The target was a YlbF family regulator, possibly a single domain of it. Its site was a largely helical surface edged by loops, where hydrophobic patches lay among polar and charged side chains.

Target sequence: MDVKVVLSSEEIIRGLKHYRRIAKQDLLRAPETDDPEAFRQHAEARRGVYAELSQLAEVKSPDEVAEEALRVYKDLPFVTGSERPEHTEIKGRENALENFFLMIGLEPRVRREARSMRPSLAGAGGPSGAQGDDAAGGLEAG

Starting minibinder, 63 residues: MSKKEKNAAIYSAERQLSNIHAILMNMLANPEVTSKMSKEEIEIVKKAKEKYPEIKDEIYKLA

Modelled complex:
Amino acid sequence: MDVKVVLSSEEIIRGLKHYRRIAKQDLLRAPETDDPEAFRQHAEARRGVYAELSQLAEVKSPDEVAEEALRVYKDLPFVTGSERPEHTEIKGRENALENFFLMIGLEPRVRREARSMRPSLAGAGGPSGAQGDDAAGGLEAG
Amino acid sequence: MSKKEKNAAIYSAERQLSNIHAILMNMLANPEVTSKMSKEEIEIVKKAKEKYPEIKDEIYKLA
């Protein structure tokens, strides 16, 4: 899939560093919440995605970074709407990747197509249903 | 509200907030968009973007 990103590598790295710092702040605040492990897992998952993409952006073009992010996203199990605690890490990774797609201005059709390819968890509904393409900018409630 | 329901709401709110922020960042980084905006409009977007930490801190009070 040919992906074109208008942001420069410098703009991408700057944005990823910003979100990585925010995730680190969330990690530091997790012990003060009423569910420290859940908030830690979610923040650490986001931090990991932003760190990996930032490192890639140092040596790859913006288009290549976007293509790698899409590849990772397509492999991510579909957990939209899940309240199960064992899905917290996956939800964190999903959040970071979808946030990144918005930051770089990825075309919504490309994002929706990639989302529909995600594997279903055993016994759960999957992305192949009639959902997800009505979320503003690729956002999904709960 | 159960702990699961509260966590889901917080995650959803944080996801929406960070996504709005990312859209505003992209908007300000794109000259084709900013060239069509007045100085006042650009300042409005910058101010909206700068409210992100404050809103996030308030949401975290639910946690």
């Amino acid at each position: 899939m040919d992906v074109k990103v208008v942001l420069s590598s410098e703009e991408i790295i700057r944005g990823l560093k910003h979100y990585r710092r925010i995730a680190k702040q969330d990690l530091l605040r997790a012990p003060e919440t009423d569910d420290p492990e859940a908030f830690r897992q979610h923040a650490e998952a986001r931090r990991g995605v932003y760190a990996e993409l930032s490192q890639l952006a140092e040596v790859k073009s913006p288009d290549e970074v976007a293509e790698e992010a899409l590849r990772v996203y397509k492999d991510l199990p579909f957990v939209t709407g899940s309240e199960r605690p064992e899905h917290t890490e996956i939800k964190g990774r999903e959040n970071a990747l979808e946030n990144f797609f918005l930051m770089i201005g990825l075309e919504p059709r490309v994002r929706r197509e990639a989302r529909s390819m995600r594997p279903s968890l055993a016994g759960a509904g999957g992305p192949s249903g009639a959902q997800g393409d009505d979320a503003a900018g690729g956002l999904e409630a709960g | 509200m159960s702990k699961k329901e509260k966590n889901a709401a917080i995650y959803s709110a944080e996801r929406q907030l960070s996504n709005i922020h990312a859209i505003l960042m992209n908007m300000l980084a794109n000259p084709e968009v900013t060239s069509k905006m007045s100085k006042e409009e650009i300042e409005i977007v910058k101010k909206a973007k700068e409210k992100y930490p404050e809103i996030k801190d308030e949401i975290y009070k639910l946690a």

All structures and binding outcomes described here were computed predictions, and none was measured. Each mutant was compared with the reference, the best design up to that point. Residues belong to the binder unless marked as the target's.

## Mutant 1

According to the prediction, Asp57→Trp made the binder far better at holding the target. On helix 3, Asp57 had formed a salt bridge with target Arg29. The indole lay against target Asp26, Arg29, Thr33 and Phe39, and this broad burial probably outweighed the exposed ion pair. The binder shifted, gaining hydrogen bonds from Ser18 to target Asn99 and from His21 to target His18. This mutant became the reference.

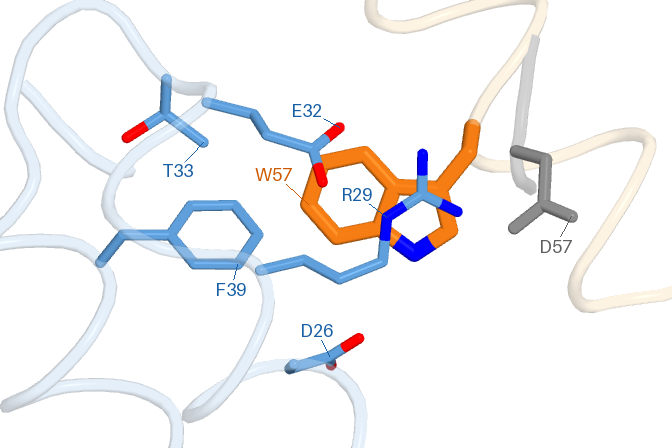
Asp57→Trp, with the old side chain gray, the new one orange, and target Asp26, Arg29, Thr33 and Phe39 blue. Only one of the repeated predictions is pictured each time, with dashes for its possible hydrogen bonds; the text goes by what most predictions agree on, which may be fewer bonds.

## Mutant 2

In the modelled complex, Ala22→Trp was a strongly affinity-reducing change. Ala22, on helix 1, had rested against target Leu102, and the mutant could not be placed reliably. A spot that suited a methyl group probably had no room for an indole.

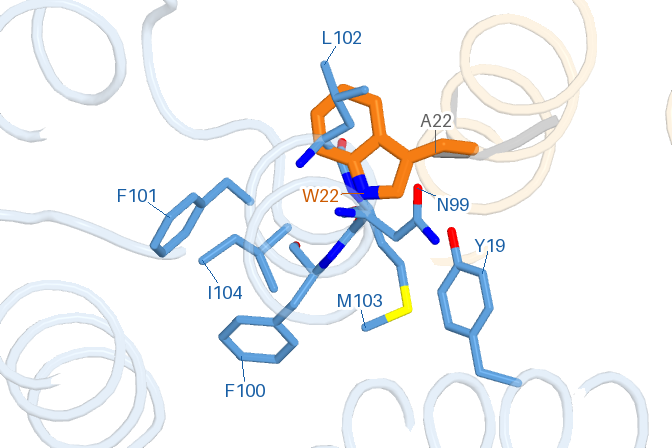
Ala22→Trp overlaid on the reference pose, near target Tyr19, Leu102 and Met103.

## Mutant 3

For Tyr52→Arg with Lys56→Val, the computed effect on binding was very unfavorable. On helix 3, Tyr52 had covered target Ile22 and Lys56 had paired with target Asp26. No dependable binding mode emerged, perhaps because an aromatic contact and a salt bridge were removed together.

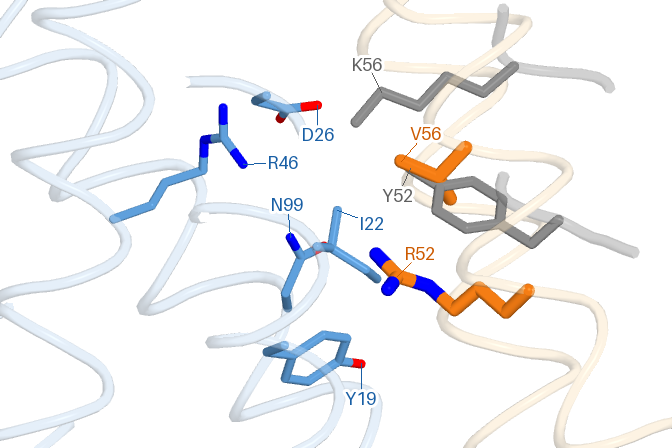
Tyr52→Arg and Lys56→Val with target Ile22, Asp26 and Arg46.

## Mutant 4

Introducing Tyr11→Ile, Pro53→Glu and Trp57→Asp gave a steep decline in predicted binding. Tyr11, on helix 1, had contacted target Leu139, Glu140 and Ala141; in a shifted pose, Ile11 met target Asp26, Arg29 and Phe39. Position 53 went from grazing target Gln25 to lying against target His18, while Asp57 held no lasting contact. Losing the indole was a likely cost, though it was not isolated here.

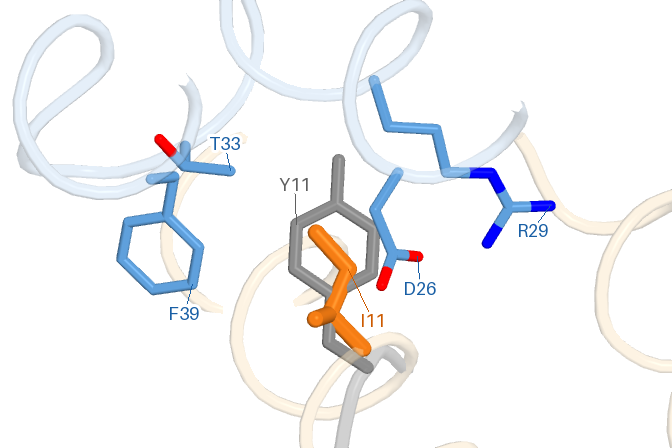
Tyr11→Ile, with the old binder overlaid on the new pose, near target Asp26, Arg29 and Phe39.

## Mutant 5

Compared with the reference, the binder carrying Pro31→Ile showed a loss of predicted affinity. Pro31, on helix 2, had sat against target Val6, which isoleucine only brushed. The rigid proline ring may have shaped the backbone for that contact.

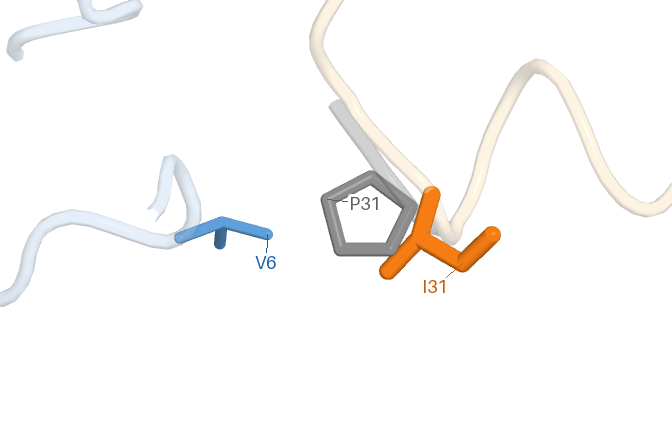
Pro31→Ile beside target Val6.

## Mutant 6

Gln16→Ser, Asn26→Leu and Asn30→Tyr were predicted to make the binder far worse at holding the target. Gln16 had lacked a stable partner, and loop residue Asn30 had only skimmed target Val6 and Leu7. Asn26, however, had hydrogen-bonded to the backbone of target Met103, which a leucine side chain cannot do. That may partly explain why no convincing complex formed.

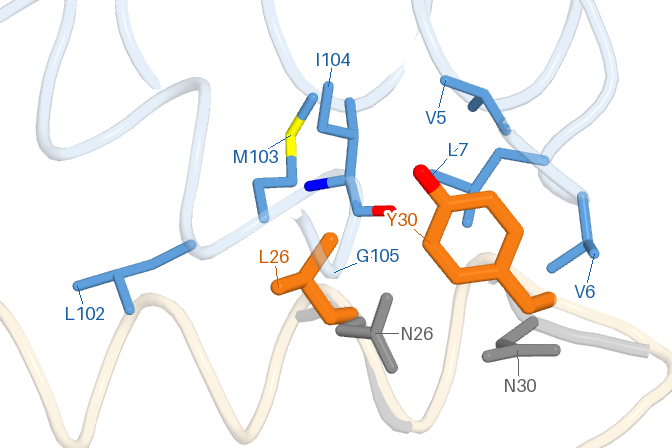
Asn26→Leu and Asn30→Tyr overlaid on the reference pose, near target Val6, Leu7 and Met103.

## Mutant 7

Trp57→Gln was a sharply affinity-reducing change in the computed complex. Where the indole had spanned target Asp26, Arg29, Thr33 and Phe39, glutamine scarcely reached that arginine. The binder moved, and His21 lost its hydrogen bond to target His18. A slim polar side chain apparently could not replace the broad ring.

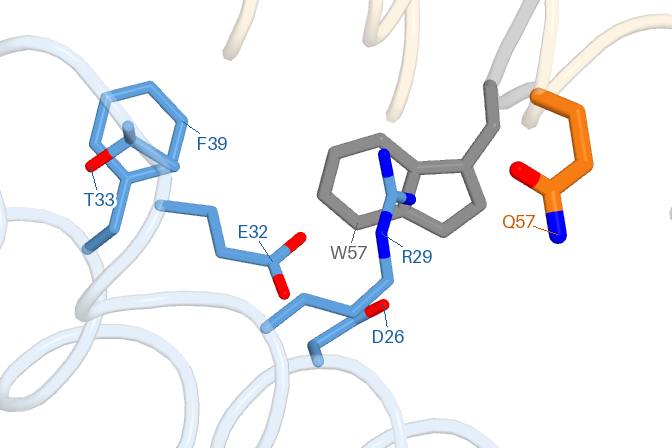
Trp57→Gln with target Asp26, Arg29, Thr33 and Phe39.

## Mutant 8

The predicted effect of His21→Thr with Trp57→Asp was strongly unfavorable. The mutant had no well-defined placement on the target. It lacked both the indole and the imidazole that had hydrogen-bonded to target His18, so the cost of the shorter threonine could not be judged separately.

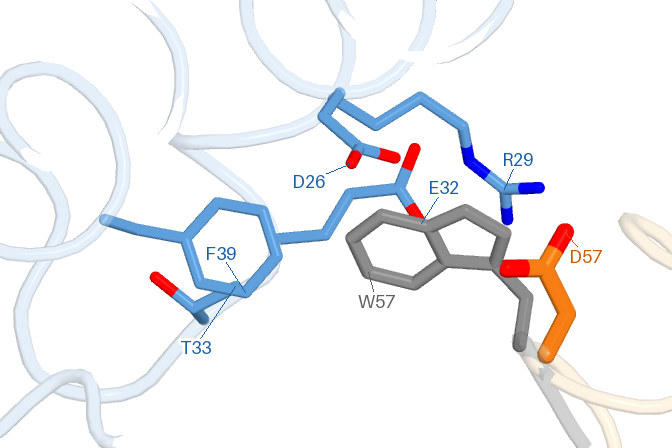
Trp57→Asp overlaid on the reference pose, near target Asp26, Arg29 and Phe39.

## Mutant 9

Combining Tyr11→Trp and Tyr60→Ser produced a large decline in modelled binding. Tyr11 had lain along target Leu139 and Glu140, and Tyr60, on helix 3, against target Phe39 and Leu139. The pose became uncertain. Serine probably left hydrophobic surface uncovered, and the bulkier tryptophan may have fitted poorly.

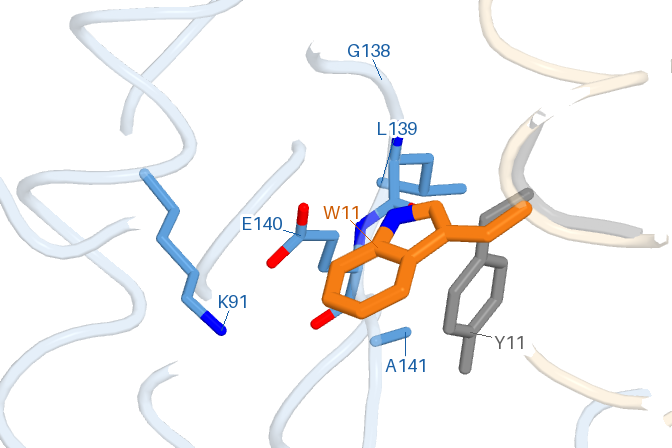
Tyr11→Trp overlaid on the reference pose, near target Leu139, Glu140 and Ala141.

## Mutant 10

Relative to the reference, the binder with Tyr11→Val and Asn26→Ile showed a large loss of computed affinity. Both old side chains had hydrogen-bonded to the backbone, at target Ala141 and Met103 respectively. Neither aliphatic replacement could do so, and no trustworthy pose was found. As in mutant 6, removing Asn26 was a plausible but unproven cause.

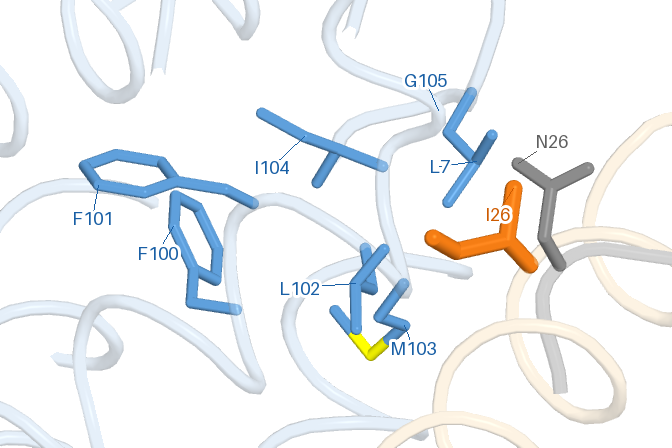
Asn26→Ile overlaid on the reference pose, near target Leu7, Leu102 and Met103.

## Mutant 11

In the prediction, Arg15→Asp, Gln16→Glu and Lys49→Ala made the binder worse at holding the target. Position 15, on helix 1, exchanged a hydrogen bond to target Asn99 for one to target Asn95, while position 16 stayed unengaged. On helix 3, alanine lost the contact Lys49 had made with target His18. That loss or the added net negative charge could have been responsible.

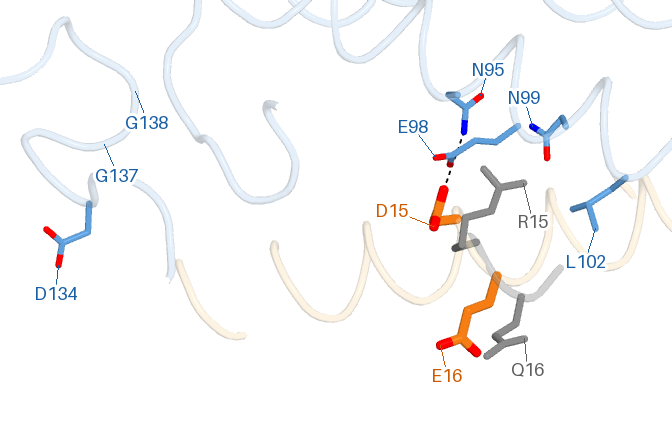
Arg15→Asp and Gln16→Glu with target Asn95, Glu98, Asn99 and Asp134.

## Mutant 12

For the modelled complex, Trp57→Glu was a heavily affinity-reducing substitution. Glutamate formed a salt bridge with target Arg29 but gave up the indole's wider packing. The binder shifted, and Ser18 lost its hydrogen bond to target Asn99. Together with aspartate and glutamine, this suggested that covering the patch mattered more than pairing with its charge.

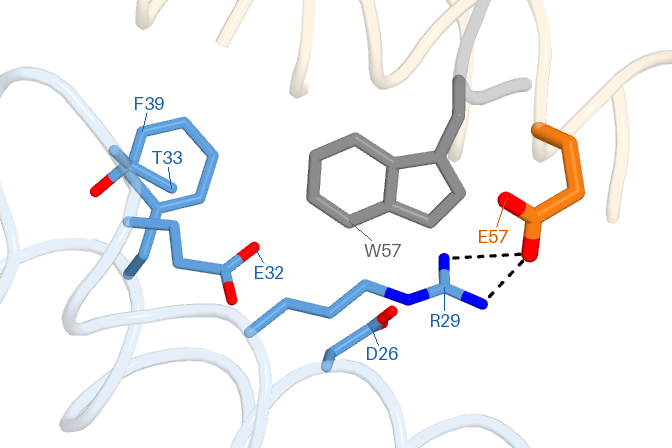
Trp57→Glu with target Asp26, Arg29, Thr33 and Phe39.

## Mutant 13

For Glu14→Leu with Gln16→Lys, the expected effect on binding was favorable. Neither helix 1 position had engaged the target consistently, and afterwards only Lys16 grazed target Asp134. Elsewhere, Lys56 reached target Gly142 and Tyr60 hydrogen-bonded to the backbone of target Ala141. The substituted residues' contacts did not explain the gain, although less negative charge may have suited the nearby acidic target residues. This mutant became the reference.

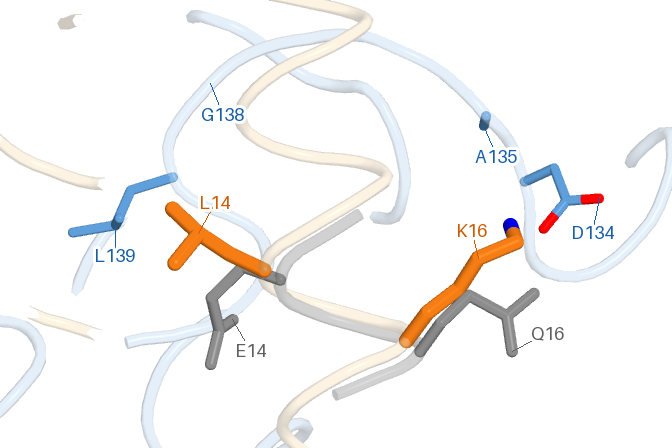
Glu14→Leu and Gln16→Lys with target Asp134, Ala135 and Leu139.

## Mutant 14

Introducing Asn7→Ser, Tyr11→Ile and Arg15→Asp brought an improvement in predicted binding. The pose shifted, and Ser7 hydrogen-bonded to target Asp35, whereas Asn7 had lacked a regular partner. Tyr11 had only brushed target Gly138 and Leu139, but Ile11 nestled against target Ala38, Phe39 and His42. Position 15 traded contacts that included a salt bridge with target Glu98 for hydrogen bonds to target His42 and Asn95.

The smaller side chains may have let helix 1 settle against the target's helices. Ile11 and Asp15 had each appeared in a poorer mutant, so their value could have depended on their company. All three substitutions were carried into the new reference.

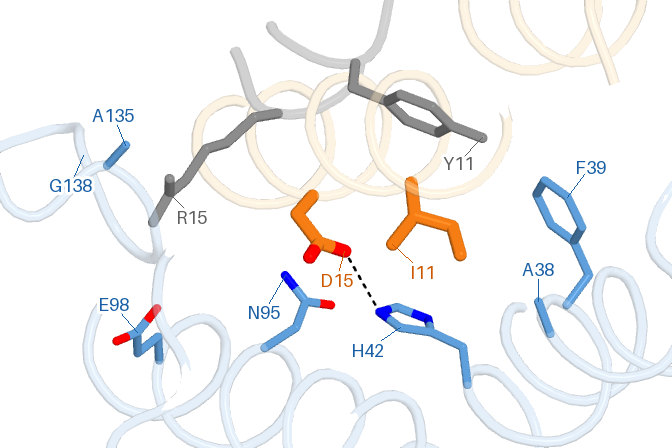
Arg15→Asp and Tyr11→Ile with target Ala38, Phe39, His42 and Asn95.

## Mutant 15

Against the new reference, the binder carrying Ser18→Gln, His21→Tyr and Ala63→His showed a large loss of predicted affinity. Ser18 had hydrogen-bonded to target Asn95 and Asn99; glutamine kept only the latter and met target Tyr19. The hydrogen bond from position 21 moved from target Tyr19 to target His18, while terminal His63 made much the same contacts as alanine. Lys3 and Ser7 lost hold of target Asp35, suggesting that extra bulk disturbed the seating of helix 1.

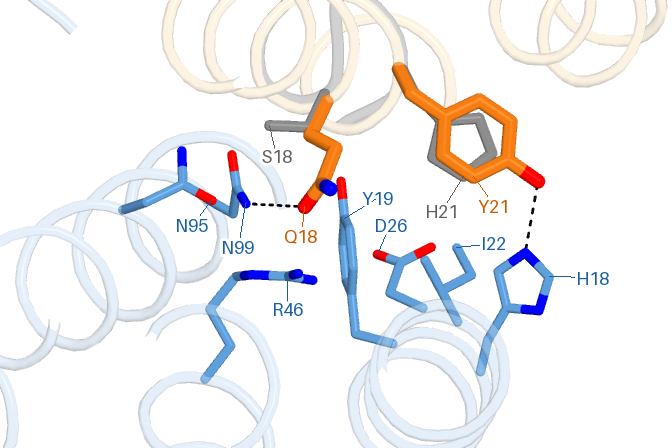
Ser18→Gln and His21→Tyr with target His18, Tyr19, Asn95 and Asn99.

## Mutant 16

According to the prediction, Ile11→Leu, Asp15→Gln and Ala29→Ile left the binder far worse at holding the target. Ile11 had fitted against target Ala38, Phe39 and His42, Asp15 had bridged target His42 and Asn95, and Ala29 had touched target Leu7. The mutant had no reliable pose, and altered branching, charge or size could each have contributed.

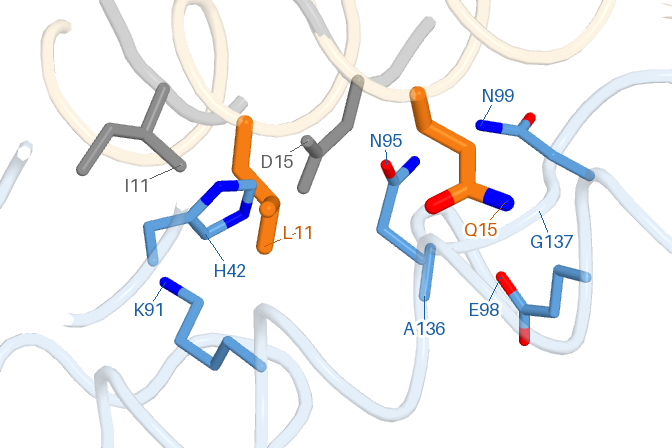
Ile11→Leu and Asp15→Gln overlaid on the reference pose, near target His42 and Asn95.

## Overall result

The best design was mutant 14, predicted to bind far better than the start, with a confidently modelled interface. It carried Asn7→Ser, Tyr11→Ile, Glu14→Leu, Arg15→Asp, Gln16→Lys and Asp57→Trp.

Final sequence: MSKKEKSAAIISALDKLSNIHAILMNMLANPEVTSKMSKEEIEIVKKAKEKYPEIKWEIYKLA

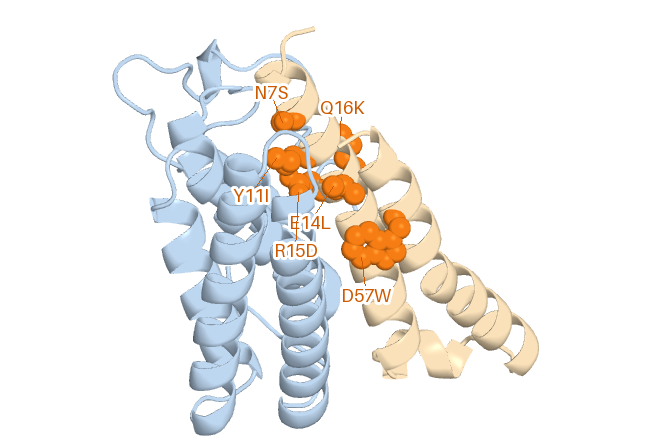
The final complex, with the target pale blue, the binder pale orange and side chains differing from the start as orange spheres.

On helix 3, the predictions most clearly favored tryptophan at position 57, against target Arg29. Beside it, they favored keeping aromatic Tyr60 over target Phe39 and positive Lys56 opposite target Asp26, though both were changed only in combinations.

On helix 1, the preferred set, also judged mostly from combinations, had small polar side chains at 7, 15 and 18 for target Asp35, His42, Asn95 and Asn99, and isoleucine at 11 against target Phe39. It included the Leu14 and Lys16 pair, His21 at target Tyr19, a small Ala22 at target Leu102, and the Asn26 amide at the backbone of target Met103.

The predictions disfavored aspartate, glutamate or glutamine at 57, tryptophan at 22 and isoleucine in place of Pro31, along with combinations that made position 26 aliphatic or enlarged 18 and 21.